Student: The target is a GCN5-related N-acetyltransferase from Methanoregula.

Target sequence: MTAIVRRATPADIGPILALGTADPAFGVSPRIRFYEREELAEWIAEPGENFLLVIGDAGEICGFCFAKRMSSHWAYLDNFYVRPGVRGHGHGRLLMQALLDLLQGEKIAYLSTLVAESDPFLAEYFRAGGMTPEKKYVWLERFVGDKTSGTSP

Starting minibinder: MSEERIEKIAEELTKKFAKKFKESDDILAAFEKLVEASKKRVEEAVEEEGGGSEEEKEEEFLDVYFQILQRLADKFIALGLITSEQGFSSVFR

The predicted pose of the binder on its target:
Amino acid sequence: MTAIVRRATPADIGPILALGTADPAFGVSPRIRFYEREELAEWIAEPGENFLLVIGDAGEICGFCFAKRMSSHWAYLDNFYVRPGVRGHGHGRLLMQALLDLLQGEKIAYLSTLVAESDPFLAEYFRAGGMTPEKKYVWLERFVGDKTSGTSP
Amino acid sequence: MSEERIEKIAEELTKKFAKKFKESDDILAAFEKLVEASKKRVEEAVEEEGGGSEEEKEEEFLDVYFQILQRLADKFIALGLITSEQGFSSVFR
């Protein structure tokens, strides 16, 4: 196993998009699926605000994670993903450790994330990695500009 | 610990708990029992291999437990007991 974790570069945008568009787990809604190419490029260009890491094995990107700086001391983990074919071989732990090391170097003391209640394995995975206490939230969403009533055109 | 042994432990745990998961009215309670059994089983496996300090055993436990969790998640997805959105990426789209 020769997996290597590093910050993403522009050359990784295509591979990241391939992973994110191939896995239906990224489909939040019919109208929002995954990160856009231009978004990824902007994040890579701002490494103090955007902590985007890739993990590669045998020259192939097989996972990534993205955490965003929310404040001087807080980052939010938006995505943490390892391709199904390589799971259970330690790649996730390497990716998480590399993220934590990077965040420490950036003076971030607080990392948070959200996990769906329907996915208890991911919650336990993060808990075993030290992410506590567990809190529950209601996810509320709206598409901006949609009308809430059809009574008047 | 070898990947072969880790895989056999994950298979063992899946066989023991998949039916309980499928038939449970409270999936979170069934999962908590799976977690308890998984931790105990990994602890036993680390002790059986012997060798190393208590600190080395604790690191081996955590390393193996992370791998078990990922393999169990994949196996339960394959059995239709959880969806692909319940993988490591489901909450972040």

Tutor: Nothing here comes from an assay, so every structure and every effect on binding is a model's prediction.

Student: With the starting design as the reference, what do E85→D and Q86→S do in the binder's C-terminal loop?

Tutor: The calculation rates the pair about level with the reference, which stays. E85 only grazes the target, and the shorter D85 does likewise at A25. Q86 rests against the target's D119, whereas S86 just brushes A25 and A116. Elsewhere, the binder's E59 gains a hydrogen bond to the backbone of target R93, and V91 meets target W139, possibly offsetting that loss.

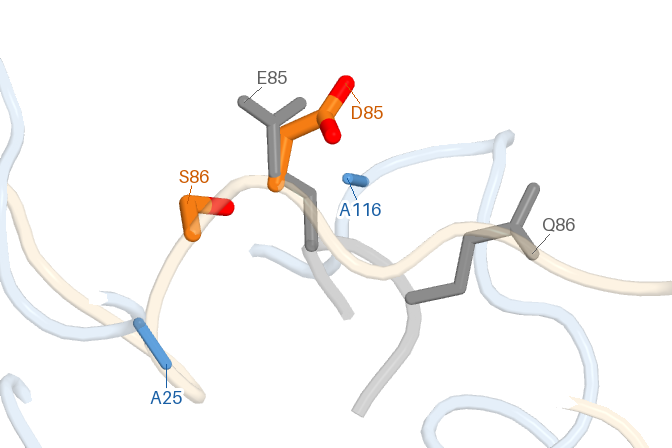
Q86→S and E85→D near target A25 and A116, with old side chains in gray, new ones in orange and target residues in blue. Dashes in these pictures mark polar contacts in a single prediction; the text goes by what most predictions agree on, which may be fewer bonds.

Student: What about Q86→M alone?

Tutor: It makes no real difference to the calculation, and the reference stands. The nonpolar methionine lies against the target's R87 instead of D119, apparently an even trade.

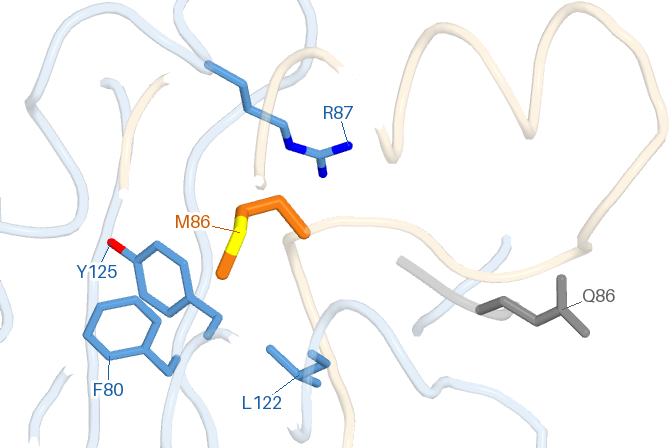
Q86→M with target F80, R87, L122 and Y125, the old binder overlaid on the new pose.

Student: And Q70→E in helix 3, with F88→V in the loop?

Tutor: This design is favored by the calculation and becomes the reference. Like the glutamine, E70 sits against target R87, G88 and Y125 and hydrogen-bonds to the G88 backbone. It adds a hydrogen bond to Y125, whose hydroxyl is a natural partner for a carboxylate. In the loop, F88 covers target L122 and Y125, while the smaller V88 touches L114 and forms a backbone-to-backbone hydrogen bond with D78. The binder's E85 also settles against target A116, and Q86 against A25 and Y81. Since the edits come together, neither can take the credit alone.

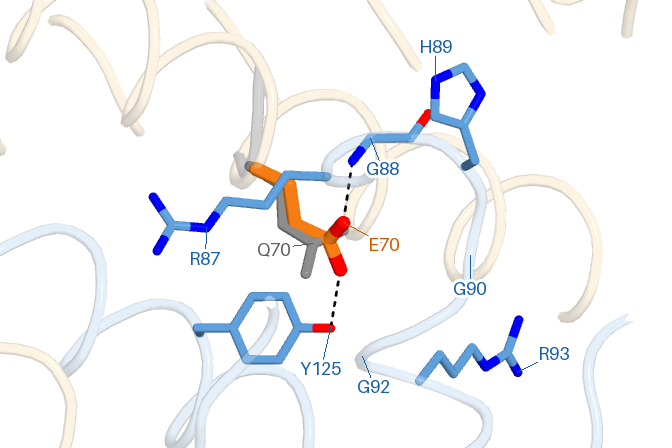
Q70→E among target residues including R87, G88 and Y125.

Student: How do L72→F and D74→E, both in helix 3, compare with that?

Tutor: The calculation disfavors them, so neither is kept. F72 contacts the target's F121, as the leucine does. D74 has a salt bridge with target R87, but the longer E74 merely lies against that arginine and hydrogen-bonds to the backbone of target G85. The pose shifts, and the binder's A73 comes off F121. The lost charge pair or the added bulk could be responsible.

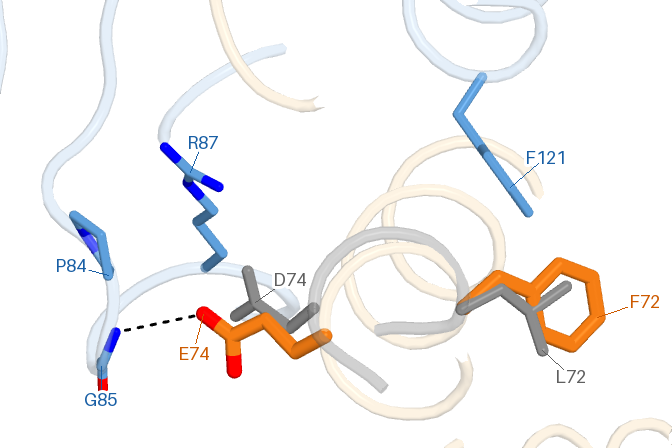
D74→E and L72→F with target P84, G85, R87 and F121.

Student: What happens with E70→M plus Q86→G?

Tutor: They are disfavored by the calculation, and the reference holds. M70 still touches target R87 and Y125 but lacks the glutamate's hydrogen bonds to G88 and Y125. G86 swaps side-chain contact with target A25 and Y81 for a backbone hydrogen bond with A25. Salt bridges also disappear, from binder K39 to target E124 and from binder E59 to target R93. Losing the polar contacts is a plausible cost, though glycine may also loosen the loop.

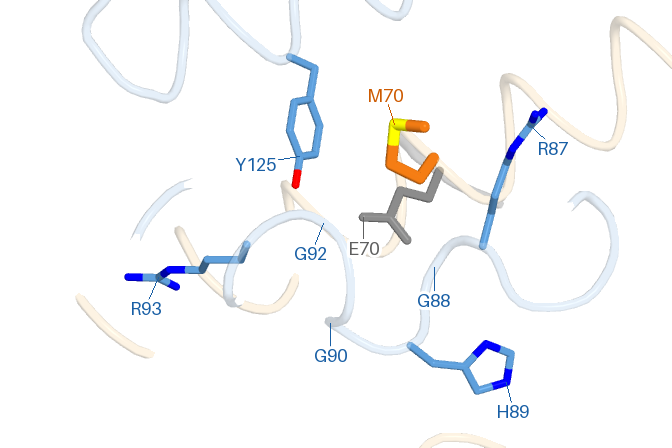
E70→M beside target R87, G88, H89 and Y125.

Student: And Q86→I, with E70 left in place?

Tutor: The calculation has no preference, so Q86 stays. The branched isoleucine leaves target A25 and Y81 and only skims R87, L122 and Y125. With serine and methionine also tolerated, this side chain seems to matter little so far.

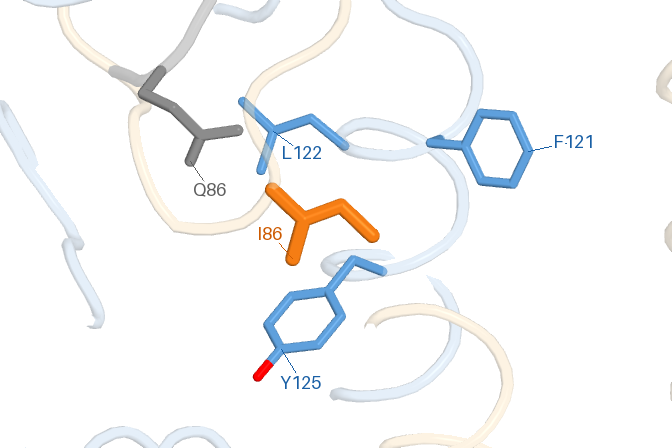
Q86→I near target F121, L122 and Y125, the old binder overlaid on the new pose.

Student: What does F66→Q do in helix 3?

Tutor: It is favored by the calculation, giving a new reference. The phenylalanine lies across target R93, Y125, A128 and G129. Glutamine keeps the Y125 contact and hydrogen-bonds to both R93 and the Y125 backbone, while the binder's nearby D63 now presses against R93. The new bonds may help, or a slimmer, flexible side chain may simply fit better than a rigid ring.

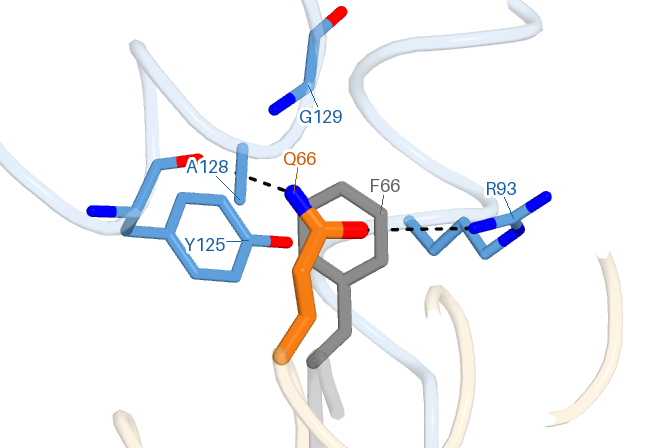
F66→Q with target R93, Y125, A128 and G129.

Student: How does S84→P fare in the loop?

Tutor: The calculation favors it, and the proline is carried into the reference. S84 hardly reaches target A25 and D119, whereas P84 nestles against the target's own P24. The pose shifts: binder L28 meets target P120, Q66 reaches A128, and Q86 trades a backbone hydrogen bond with A25 for a bond to the S118 backbone. Binder L72 leaves target F121. Proline restricts the backbone, so it may steady the loop as well as adding nonpolar contact.

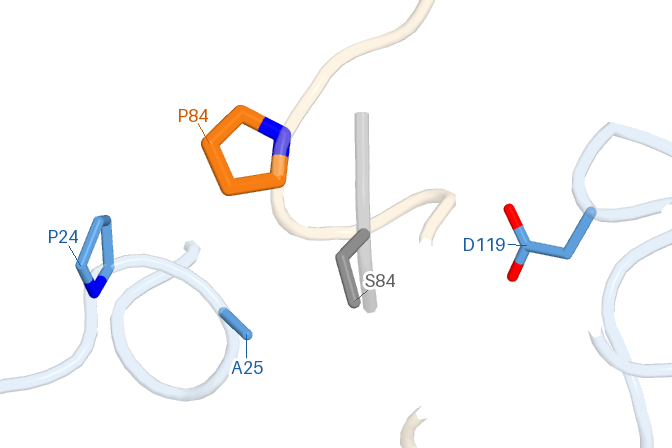
S84→P near target P24, A25 and D119.

Student: What about F92→R, near the binder's C-terminus?

Tutor: The calculation comes out about even, and F92 is retained. The phenylalanine rests on target D78 and has a backbone hydrogen bond to N79. Arginine only brushes them and forms no salt bridge with D78. The binder's E3 gains a hydrogen bond to target H89, but the contacts at position 92 seem dispensable.

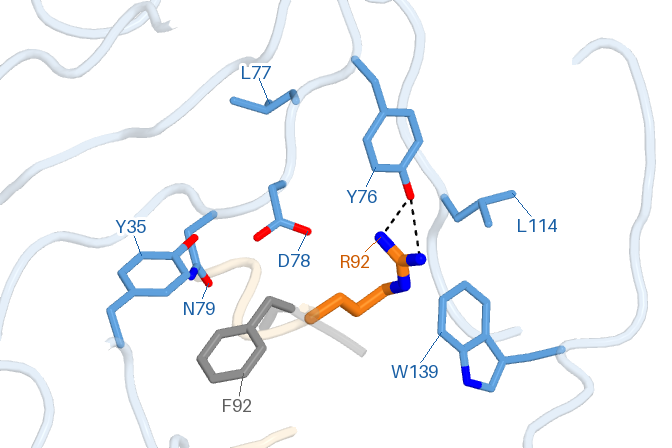
F92→R among target residues including D78, N79, L114 and W139.

Student: And F31→M in helix 2?

Tutor: That edit is disfavored by the calculation and is dropped. F31 spans target P120, F121 and E124. Methionine keeps P120 and F121 but misses E124, and the binder's F76 loses its hold on F121 too. Fresh contacts from binder L28 and E32 do not make up for it. The broad ring probably fills this patch and supports its neighbors in a way a thin chain cannot.

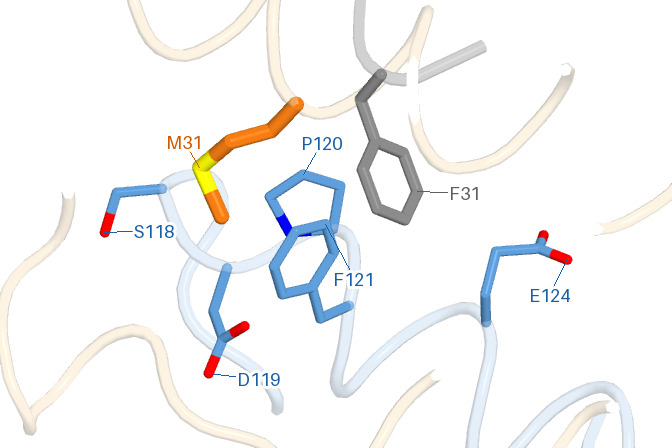
F31→M with target residues including P120, F121 and E124.

Student: What comes of combining Q66→E with P84→L?

Tutor: The calculation disfavors this design strongly, leaving the reference as it is. E66 makes a salt bridge with target R93 but gives up A128 and the hydrogen bond to the Y125 backbone, since a carboxylate cannot donate as an amide does. L84 leaves target P24 and scarcely reaches D119. The pose shifts, the binder's Q86 loses its bond to target S118, and V88 comes away from F121 and Y125, where it sits in the reference. The blame cannot be divided, but a new salt bridge evidently guarantees nothing.

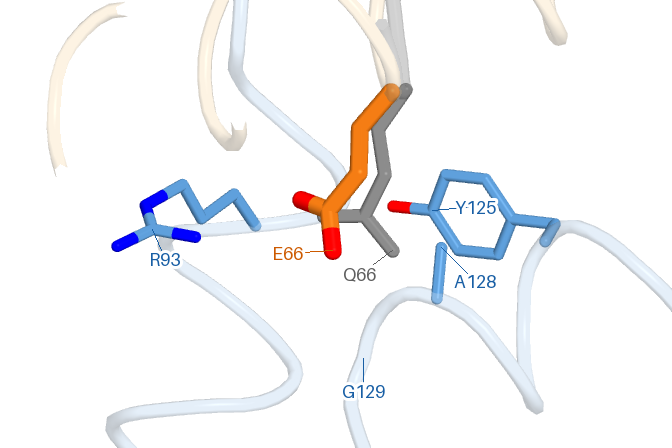
Q66→E beside target R93, Y125, A128 and G129.

Student: How about E70→D, which keeps the charge?

Tutor: It is disfavored by the calculation, so E70 remains. Aspartate still touches target R87 and G88 and bonds to the G88 backbone. Being a methylene shorter, however, it loses all contact with Y125, including the hydrogen bond. This suggests that reach matters here and that charge alone is not enough.

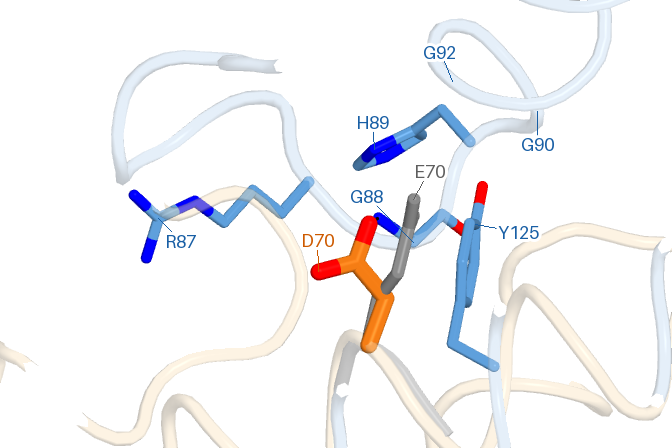
E70→D with target residues including R87, G88 and Y125.

Student: And reversing a charge in the loop, with E85→R?

Tutor: The calculation disfavors the reversal, and it is not adopted. E85 lies against target A25, whereas arginine moves to A116 and the pose shifts. Binder L62 and L72 gain contacts, but L28 leaves target P120, Q66 leaves A128, and E70 loses its hydrogen bond to Y125. Aspartate is tolerated here in an earlier pair of edits, so the positive charge or the greater length may be what unsettles the pose.

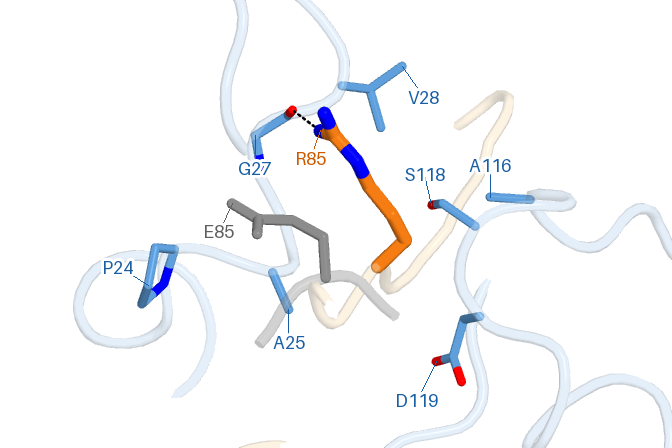
E85→R near target residues including A25, A116 and D119.

Student: What does Q66→M do?

Tutor: By the calculation it is roughly a tie, and the reference keeps Q66. Methionine forms neither of glutamine's hydrogen bonds, yet it lies along target R93, Y125, A128 and G129, the same residues the original phenylalanine touches. Those bonds therefore look optional. What glutamine and methionine share is an uncharged, flexible, unbranched side chain, which may be what this site prefers.

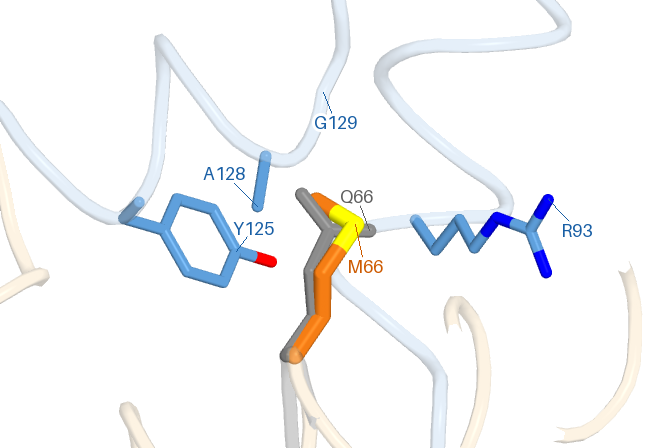
Q66→M with target R93, Y125, A128 and G129.

Student: And R71→T in helix 3?

Tutor: Threonine is disfavored by the calculation, so the arginine stays. R71 rests on the target's G88 and hydrogen-bonds to its backbone, while the short T71 hardly gets there. Binder E3 gains a hydrogen bond to target H89, without rescuing the design. Glycine leaves its backbone exposed, and a long hydrogen-bond donor seems well suited to reach it.

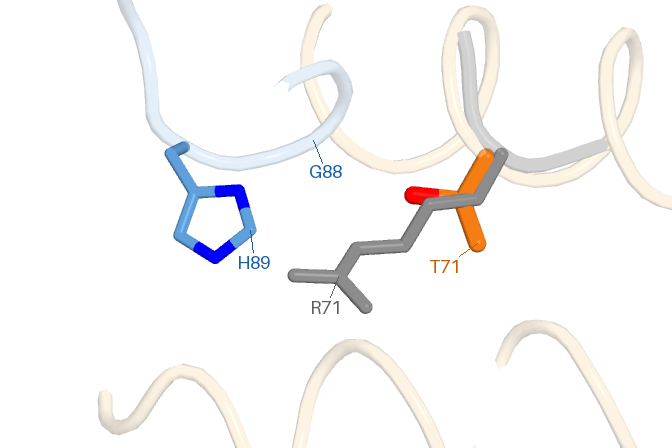
R71→T next to target G88 and H89.

Student: Which design comes out best overall?

Tutor: The one carrying F66→Q, Q70→E, S84→P and F88→V. The calculation favors it over the start by a wide margin, and its interface is predicted with confidence.

Final sequence: MSEERIEKIAEELTKKFAKKFKESDDILAAFEKLVEASKKRVEEAVEEEGGGSEEEKEEEFLDVYQQILERLADKFIALGLITPEQGVSSVFR

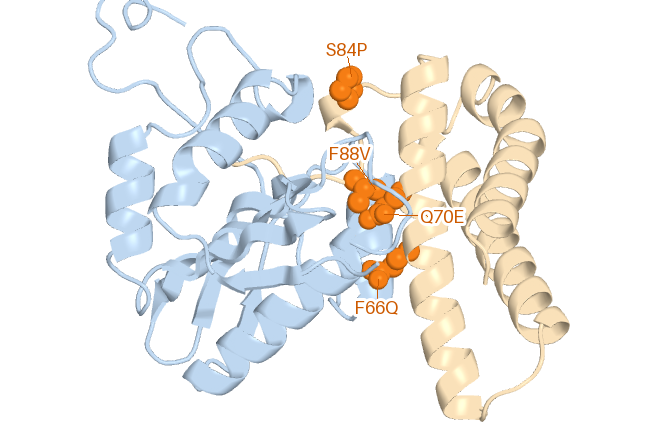
The whole final complex, with the target in pale blue, the binder in pale orange and side chains that differ from the start as orange spheres.

Student: So what does this target want from a binder?

Tutor: The predictions favor nonpolar cover for the target helix running from P120 to A128. Binder F31, L34, A73, F76, I82 and V88 gather around target F121, with a ring preferred over methionine at 31. Binder Y65 and K39 meet target E124 with a hydrogen bond and a salt bridge, although they, like most of that cluster, are never varied.

At the target's R87 and G88, the predictions favor polar side chains of matching length: a glutamate at binder position 70 that also reaches Y125, an arginine at 71 and, less certainly, an aspartate at 74. Position 66, between target R93 and Y125, does best with glutamine or methionine. In the binder's loop, proline is favored at 84, against target P24, while 86 and 92 tolerate change.

The predictions argue against shortening 70 or 71, putting arginine at 85, or returning the ring to 66. The combinations L72→F with D74→E, E70→M with Q86→G, and especially Q66→E with P84→L are also disfavored, though their individual edits cannot be judged separately.